# Reshaping a minibinder for a nucleotidyltransferase domain-containing protein

The binder covers a surface of loops, helices and a little strand, where hydrophobic side chains lie beside charged ones. That surface belongs to our target, a nucleotidyltransferase domain-containing protein from the Terrabacteria group.

Target sequence: MNRDHLAAEPVLALLGMRRTLARRLTSALEEWGVQPCHASLFGSASRGDGGTDGDIDVFLVRPPGLDAEAPGWRSDVDALSAAVLRWTGNRAGIAEVSLGDVHRLKRERPPIVENLERDAITLVGIDVHRLFAAAEG

Starting minibinder, 88 residues: SRRRRRSGRNFGNFLEELQEEGLENVEKIRQAIKREVKRELREEEIDEDELDEELIEPVVRVVLRAIAENRVDDDDDDFRFRRRRRRR

The binder's first helix meets target Gly65 and Leu66. Its second helix and the following loop run along target Leu99 to Arg107, and its third helix covers target Cys37, Ile126 and Leu131. Every structure and outcome here is computed, with nothing measured at the bench. Each candidate is compared with its parent, the best design so far.

## L41K + L55H + P58V

Problem: Binder Leu41 rests on target His103, while Leu55 and Pro58 cover target Ile126 and its neighbours. Do these swaps strengthen or weaken the complex?

Solution: They are predicted to weaken it greatly, and no reliable pose emerges. Polar groups may disrupt hydrophobic packing, though no swap is isolated.

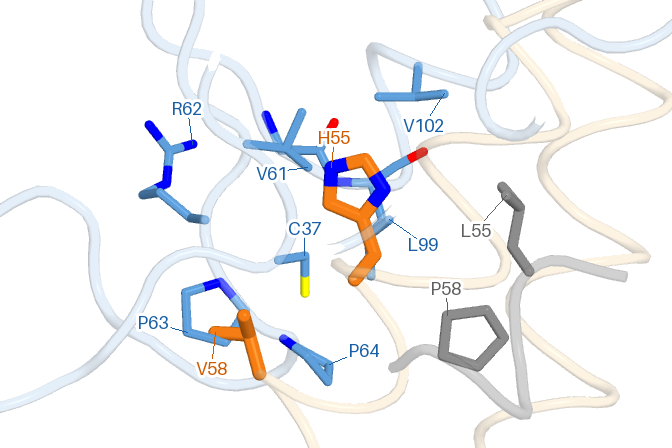
L55H + P58V laid onto the parent's pose, old side chains gray and new orange, with target residues including Cys37, Pro64 and Leu99 in blue. These views use one predicted model apiece and draw its polar contacts as dashes; some don't hold up in repeat predictions, and the text doesn't count them.

## F14L + I46M

Problem: Binder Phe14 grazes target Pro64, and loop residue Ile46 lies against target His103 and Arg104. After these swaps, how well does it bind?

Solution: Probably far less well; the model finds no convincing placement. Both positions stay hydrophobic, so shape may matter.

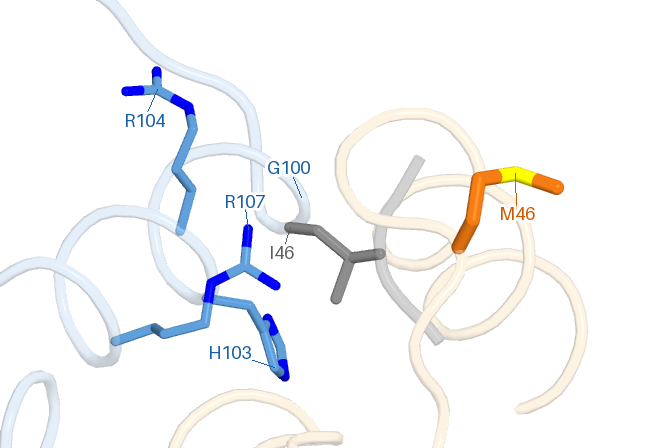
I46M on the parent's pose, with target His103 and Arg104.

## F11Y + E69R

Problem: Binder Phe11, in the first helix, touches target Gly65 and Leu66; Glu69, in the third, brushes target Trp32. True or false: with these swaps, it no longer binds as well as the parent.

Solution: False; predicted binding improves, and both swaps carry forward. Tyr11 additionally reaches target Val34 and Pro63, and Arg69 hydrogen-bonds to the backbone of target Glu30. Arginine can donate to a carbonyl where glutamate cannot, but either swap could supply the gain.

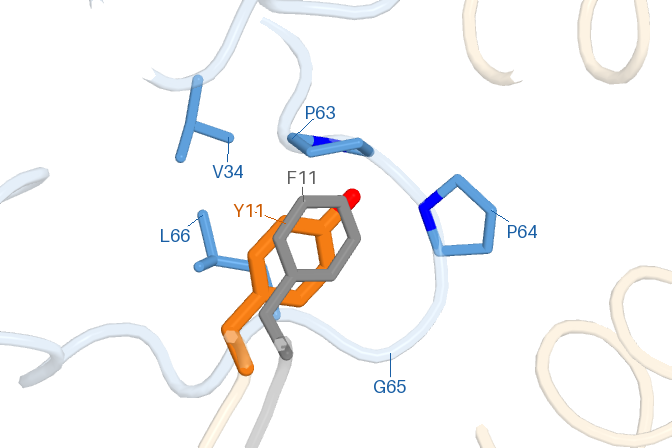
F11Y with target Val34, Pro63, Gly65 and Leu66.

## L41N + E50D + V62L

Problem: Binder Leu41 meets target His103, Glu50 pairs with target Arg107, and Val62 touches target Gly125. Are these swaps deleterious to binding?

Solution: Yes, severely so in the prediction. Asn41 touches target Gly100 instead, and Asp50 loses the salt bridge. Those losses plausibly outweigh Leu62's contacts with target Cys37 and Ile126.

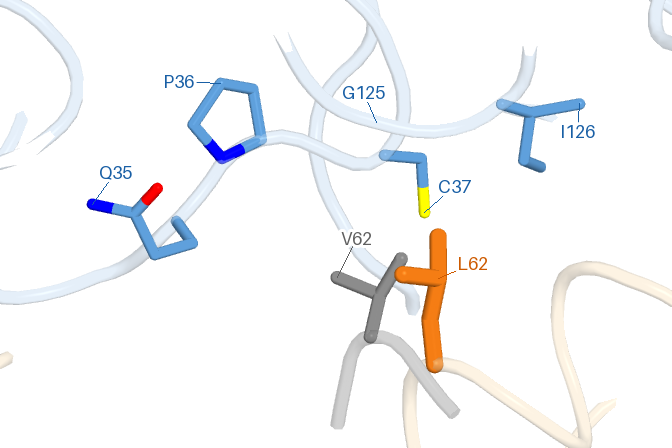
V62L with target Cys37, Gly125 and Ile126.

## E44S

Problem: Binder Glu44, in the second helix, touches target Gly100 and forms a salt bridge with target Arg104, but sits near the target's negative Asp101. Does the serine variant lose affinity?

Solution: Yes, predicted affinity falls. Ser44 keeps only the Gly100 contact, and the binder shifts. Relieving the repulsion apparently fails to repay the lost bridge.

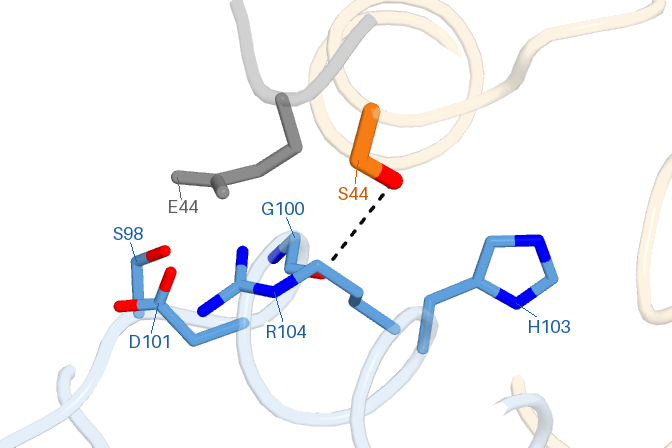
E44S with target Gly100, Asp101 and Arg104.

## E36Q + E44M + E50D

Problem: Binder Glu36 lies on target Pro64 and Gly65, while Glu44 and Glu50 pair with target Arg104 and Arg107. Is this candidate a worse binder than the parent?

Solution: Yes, it is expected to bind worse. The pose moves, although Gln36 keeps its packing and Asp50 its bridge. Met44 hydrogen-bonds to target Arg104 through its backbone but cannot pair charges, which may contribute.

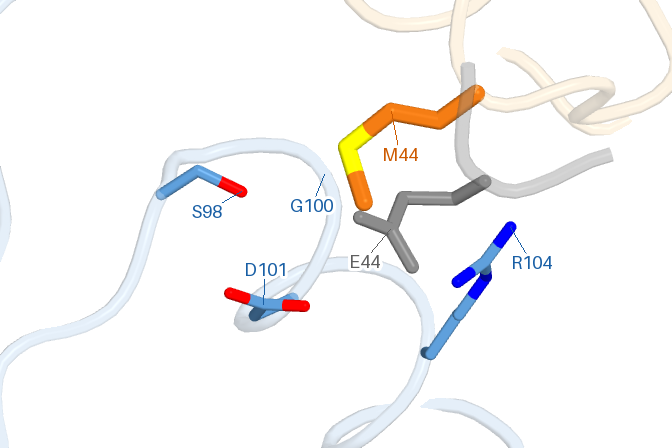
E44M with target Gly100, Asp101 and Arg104.

## V62H

Problem: Binder Val62, in the third helix, sits against target Gly125. Does histidine strengthen or weaken the complex?

Solution: It strengthens the modelled complex and joins the parent. His62 lies against target Gln35 and Cys37 and hydrogen-bonds to the Gln35 backbone, while binder Arg69 gains a bond to the backbone of target Trp32. A ring that both packs and hydrogen-bonds seems to suit this accessible backbone.

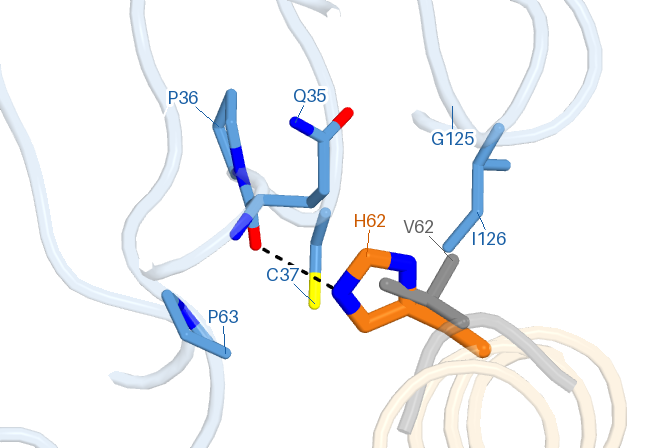
V62H with target Gln35, Cys37 and Gly125.

## R6L + I46V

Problem: Binder Arg6 has no lasting target contact, and Ile46 touches target His103 and Arg104. How well does it bind after these loop swaps?

Solution: Less well, the model suggests. Leu6 finds no partner either, Val46 loses target Arg104, and the pose changes. Valine may be too short, though R6L could share the blame.

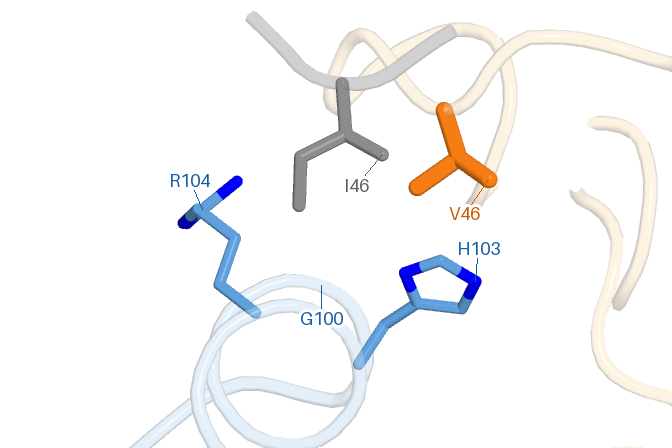
I46V with target Gly100, His103 and Arg104.

## L41Y

Problem: Binder Leu41, in the second helix, leans on target His103. True or false: with tyrosine there, binding falls short of the parent's.

Solution: True, as computed. Tyr41 adds packing with target Gly100 and Arg104 and a hydrogen bond to target Arg107. Yet the binder moves and its Glu44 loses the salt bridge, suggesting that the larger ring displaces its neighbours.

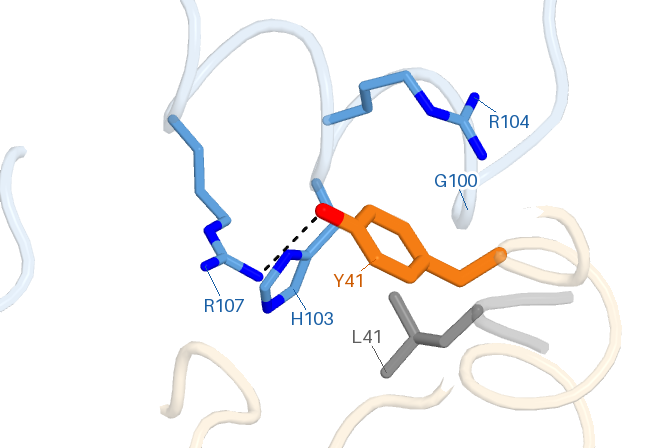
L41Y with target Gly100, His103, Arg104 and Arg107.

## E36I + L51R + L55I

Problem: Binder Glu36 contacts target Pro64 and Gly65, Leu51 skims target His103, and Leu55 meets target Leu131. Do these swaps harm binding?

Solution: Yes, the predicted harm is large, leaving no dependable pose. Arg51 may be unwelcome near the target's basic helix, but the swaps cannot be separated.

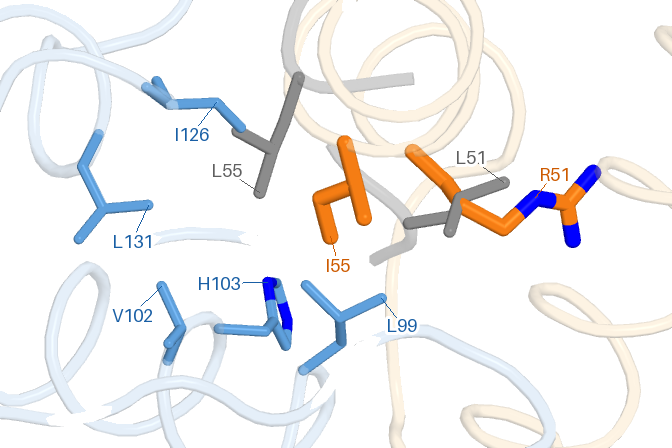
L51R + L55I with target His103, Ile126 and Leu131.

## L51K

Problem: Binder Leu51, in the loop, makes only glancing contact with target His103. Does the lysine variant lose affinity?

Solution: Yes, a great deal of predicted affinity. Lys51 has no steady partner, the binder shifts, and its Glu40 loses hydrogen bonds to the backbone of target Leu99 and Gly100. Leucine's own contact does not explain this; perhaps it supports the loop's shape.

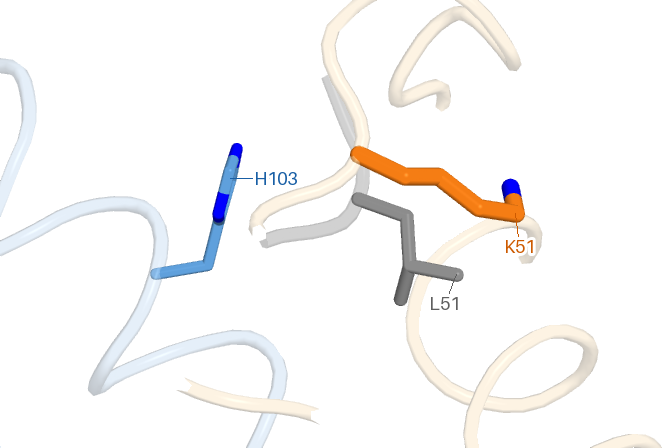
L51K with target His103.

## Y11M + E44T + L51Q

Problem: In this parent, binder Tyr11 has no consistent contact, Glu44 pairs with target Arg104, and Leu51 grazes target His103. Is the candidate a worse binder?

Solution: Yes, far worse by prediction, with no trustworthy pose. Positions 44 and 51 have each suffered from a lone swap, so both are suspects.

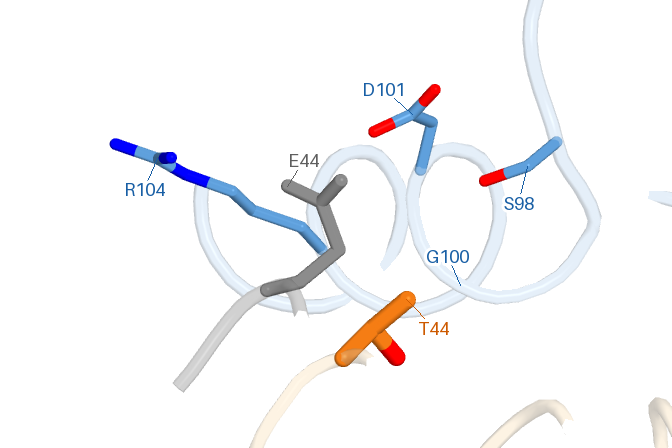
E44T with target Ser98, Asp101 and Arg104.

## E40D + E44K + V59L

Problem: Binder Glu40 hydrogen-bonds to the backbone of target Leu99 and Gly100, Glu44 lies by target Asp101 and Arg104, and Val59 touches target Pro64 and Leu99. Do these swaps strengthen or weaken the complex?

Solution: They strengthen the predicted complex, and all carry forward. Lys44 forms a salt bridge with target Asp101, both it and Asp40 hydrogen-bond to target Ser98, and Asp40 keeps the bond to target Gly100. Leu59 nestles among target Cys37, Leu99 and Ile126. Turning repulsion into attraction probably helps, as may fuller packing, but the credit belongs to the set.

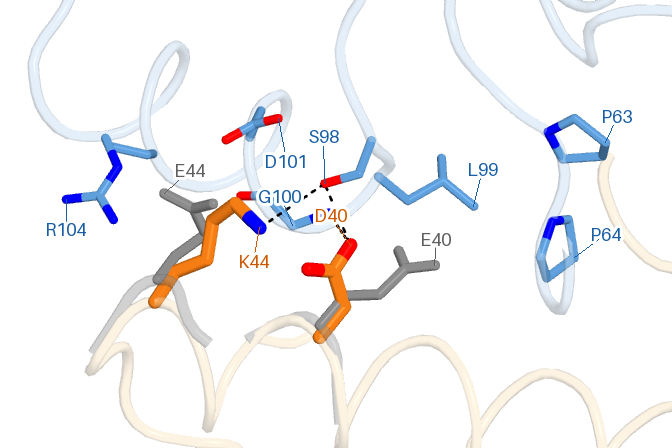
E40D + E44K with target Ser98, Gly100, Asp101 and Arg104.

## R6L + L41Y

Problem: Binder Arg6 still lacks a steady partner, and Leu41 rests on target His103. After these swaps, how well does it bind?

Solution: It is expected to bind much less well. Leu6 stays unengaged and Tyr41 adds target Gly100, but the pose slips and binder Asp52 loses its backbone hydrogen bond to target His103. Crowding by tyrosine is again plausible.

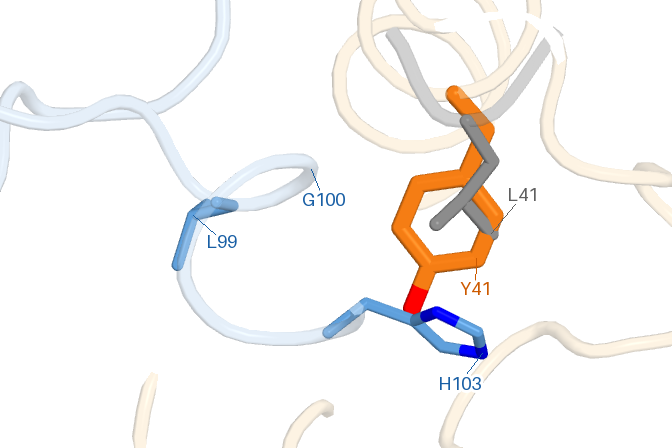
L41Y with target Leu99, Gly100 and His103.

## E36K

Problem: Binder Glu36, in the second helix, touches target Gly65. True or false: with this charge reversed, it no longer binds as well.

Solution: False; predicted binding is about equal, and the parent stays. Lys36 touches the same glycine, a contact that seems indifferent to charge.

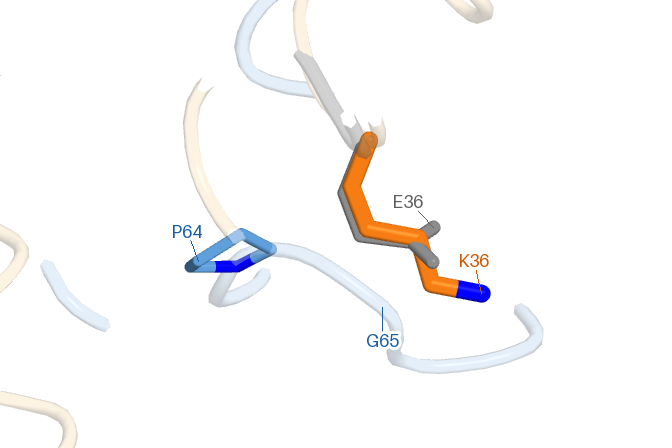
E36K with target Pro64 and Gly65.

## L51Y + L55M + H62S

Problem: Binder Leu51 brushes target His103, Leu55 meets target Leu131, and His62 engages target Gln35 and Cys37. Are these swaps deleterious?

Solution: Yes, strongly so in the model, which settles on no credible pose. Serine probably cannot replace histidine's reach, though either leucine swap could also matter.

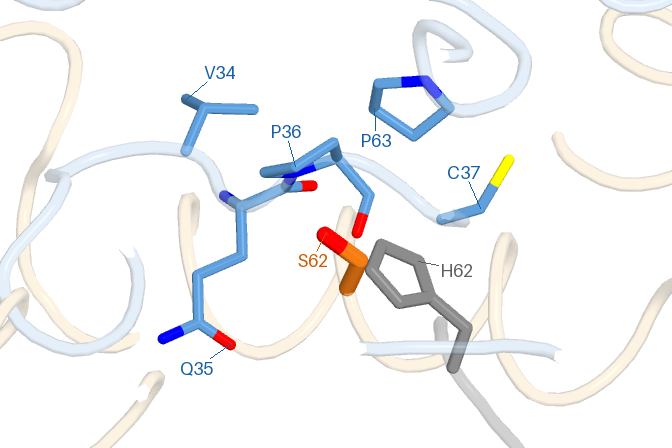
H62S on the parent's pose, with target Gln35 and Cys37.

## L41Y + K44S

Problem: Binder Leu41 contacts target His103, and Lys44 pairs with target Asp101. Does this variant lose affinity?

Solution: No, computed affinity is roughly preserved, and the parent is retained. Tyr41 covers target Leu99, Gly100 and His103 and hydrogen-bonds to the histidine; Ser44 hydrogen-bonds to target Ser98 and Asp101. Why is tyrosine tolerated now? A small neighbour one helical turn away may give it room.

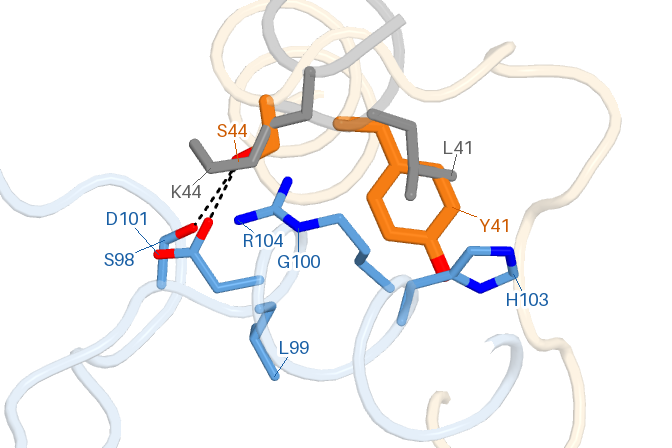
L41Y + K44S with target Ser98, Asp101 and His103.

## D52E + R86I

Problem: In the binder's loops, Asp52 holds target His103 and forms a salt bridge with target Lys106, while Arg86 has no stable contact. Is this candidate a worse binder?

Solution: Yes, it is predicted to be much worse, with no reliable placement. Glutamate's extra length may upset the loop's fit, though R86I is not ruled out.

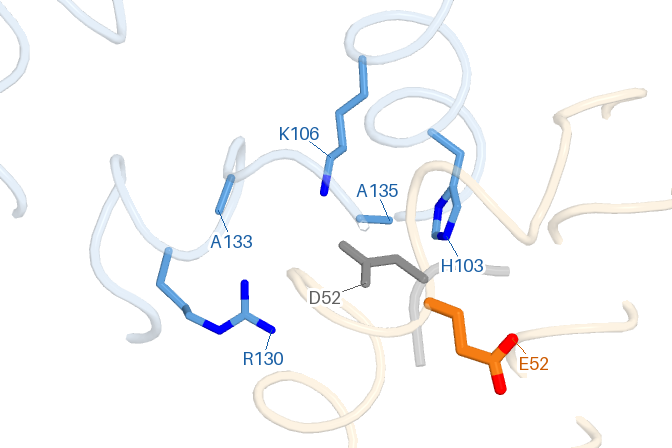
D52E on the parent's pose, with target His103 and Lys106.

## N10H + K44S + P58L

Problem: Binder Asn10 skims target Gly65, Lys44 pairs with target Asp101, and Pro58 sits on target Ile126. Do these swaps strengthen or weaken the complex?

Solution: They weaken the modelled complex sharply. His10 finds no steady partner, Ser44 keeps target Ser98 and Gly100 but loses Asp101, and Leu58 adds target Arg130. Ser44 is tolerated beside Tyr41, so it may need that neighbour, or the other swaps may be responsible.

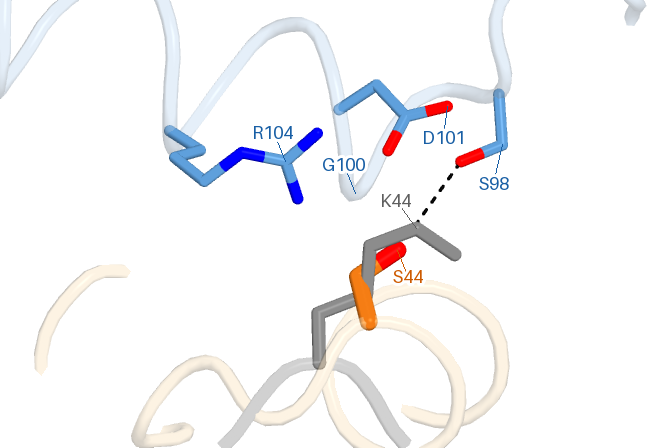
K44S with target Ser98, Gly100 and Asp101.

## What the target wants

The best design comes from E40D + E44K + V59L, built on F11Y + E69R and V62H. It is predicted to bind far better than the start, with a confidently modelled interface.

Final sequence: SRRRRRSGRNYGNFLEELQEEGLENVEKIRQAIKREVKRDLREKEIDEDELDEELIEPLVRHVLRAIARNRVDDDDDDFRFRRRRRRR

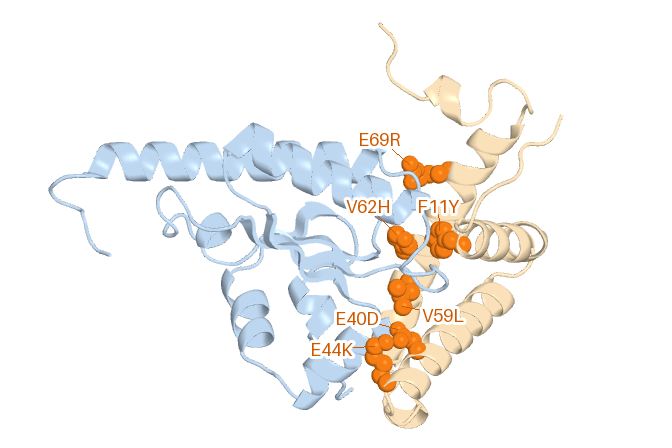
The whole final complex, target pale blue and binder pale orange, with side chains that differ from the start as orange spheres.

Along the binder's second helix, the predictions favor a hydrogen-bond acceptor, Asp40, facing target Ser98 and Gly100, a positive Lys44 beside target Asp101, and aliphatic Val37 and Leu41 on target Leu99 and His103. In the following loop, they favor keeping hydrophobic Ile46 and Leu51, with acidic Glu50 and Asp52 opposite target Arg107 and Lys106.

On the binder's third helix, they favor nonpolar Leu55, Pro58 and Leu59 over the target patch of Cys37, Leu99, Ile126 and Leu131. Binder His62 and Arg69 supply hydrogen bonds to the target backbone at Gln35, Trp32 and Gly33, while aromatic Tyr11 on the first helix covers target Val34, Pro63 and Leu66.

Binder position 36 accepts either charge. The predictions discourage lysine at 51, tyrosine at 41 beside a long residue at 44, and giving up the salt bridge at 44 without compensation. Less certainly, since those swaps come in groups, they also discourage changing binder Ile46, Asp52 or Leu55, even to similar side chains.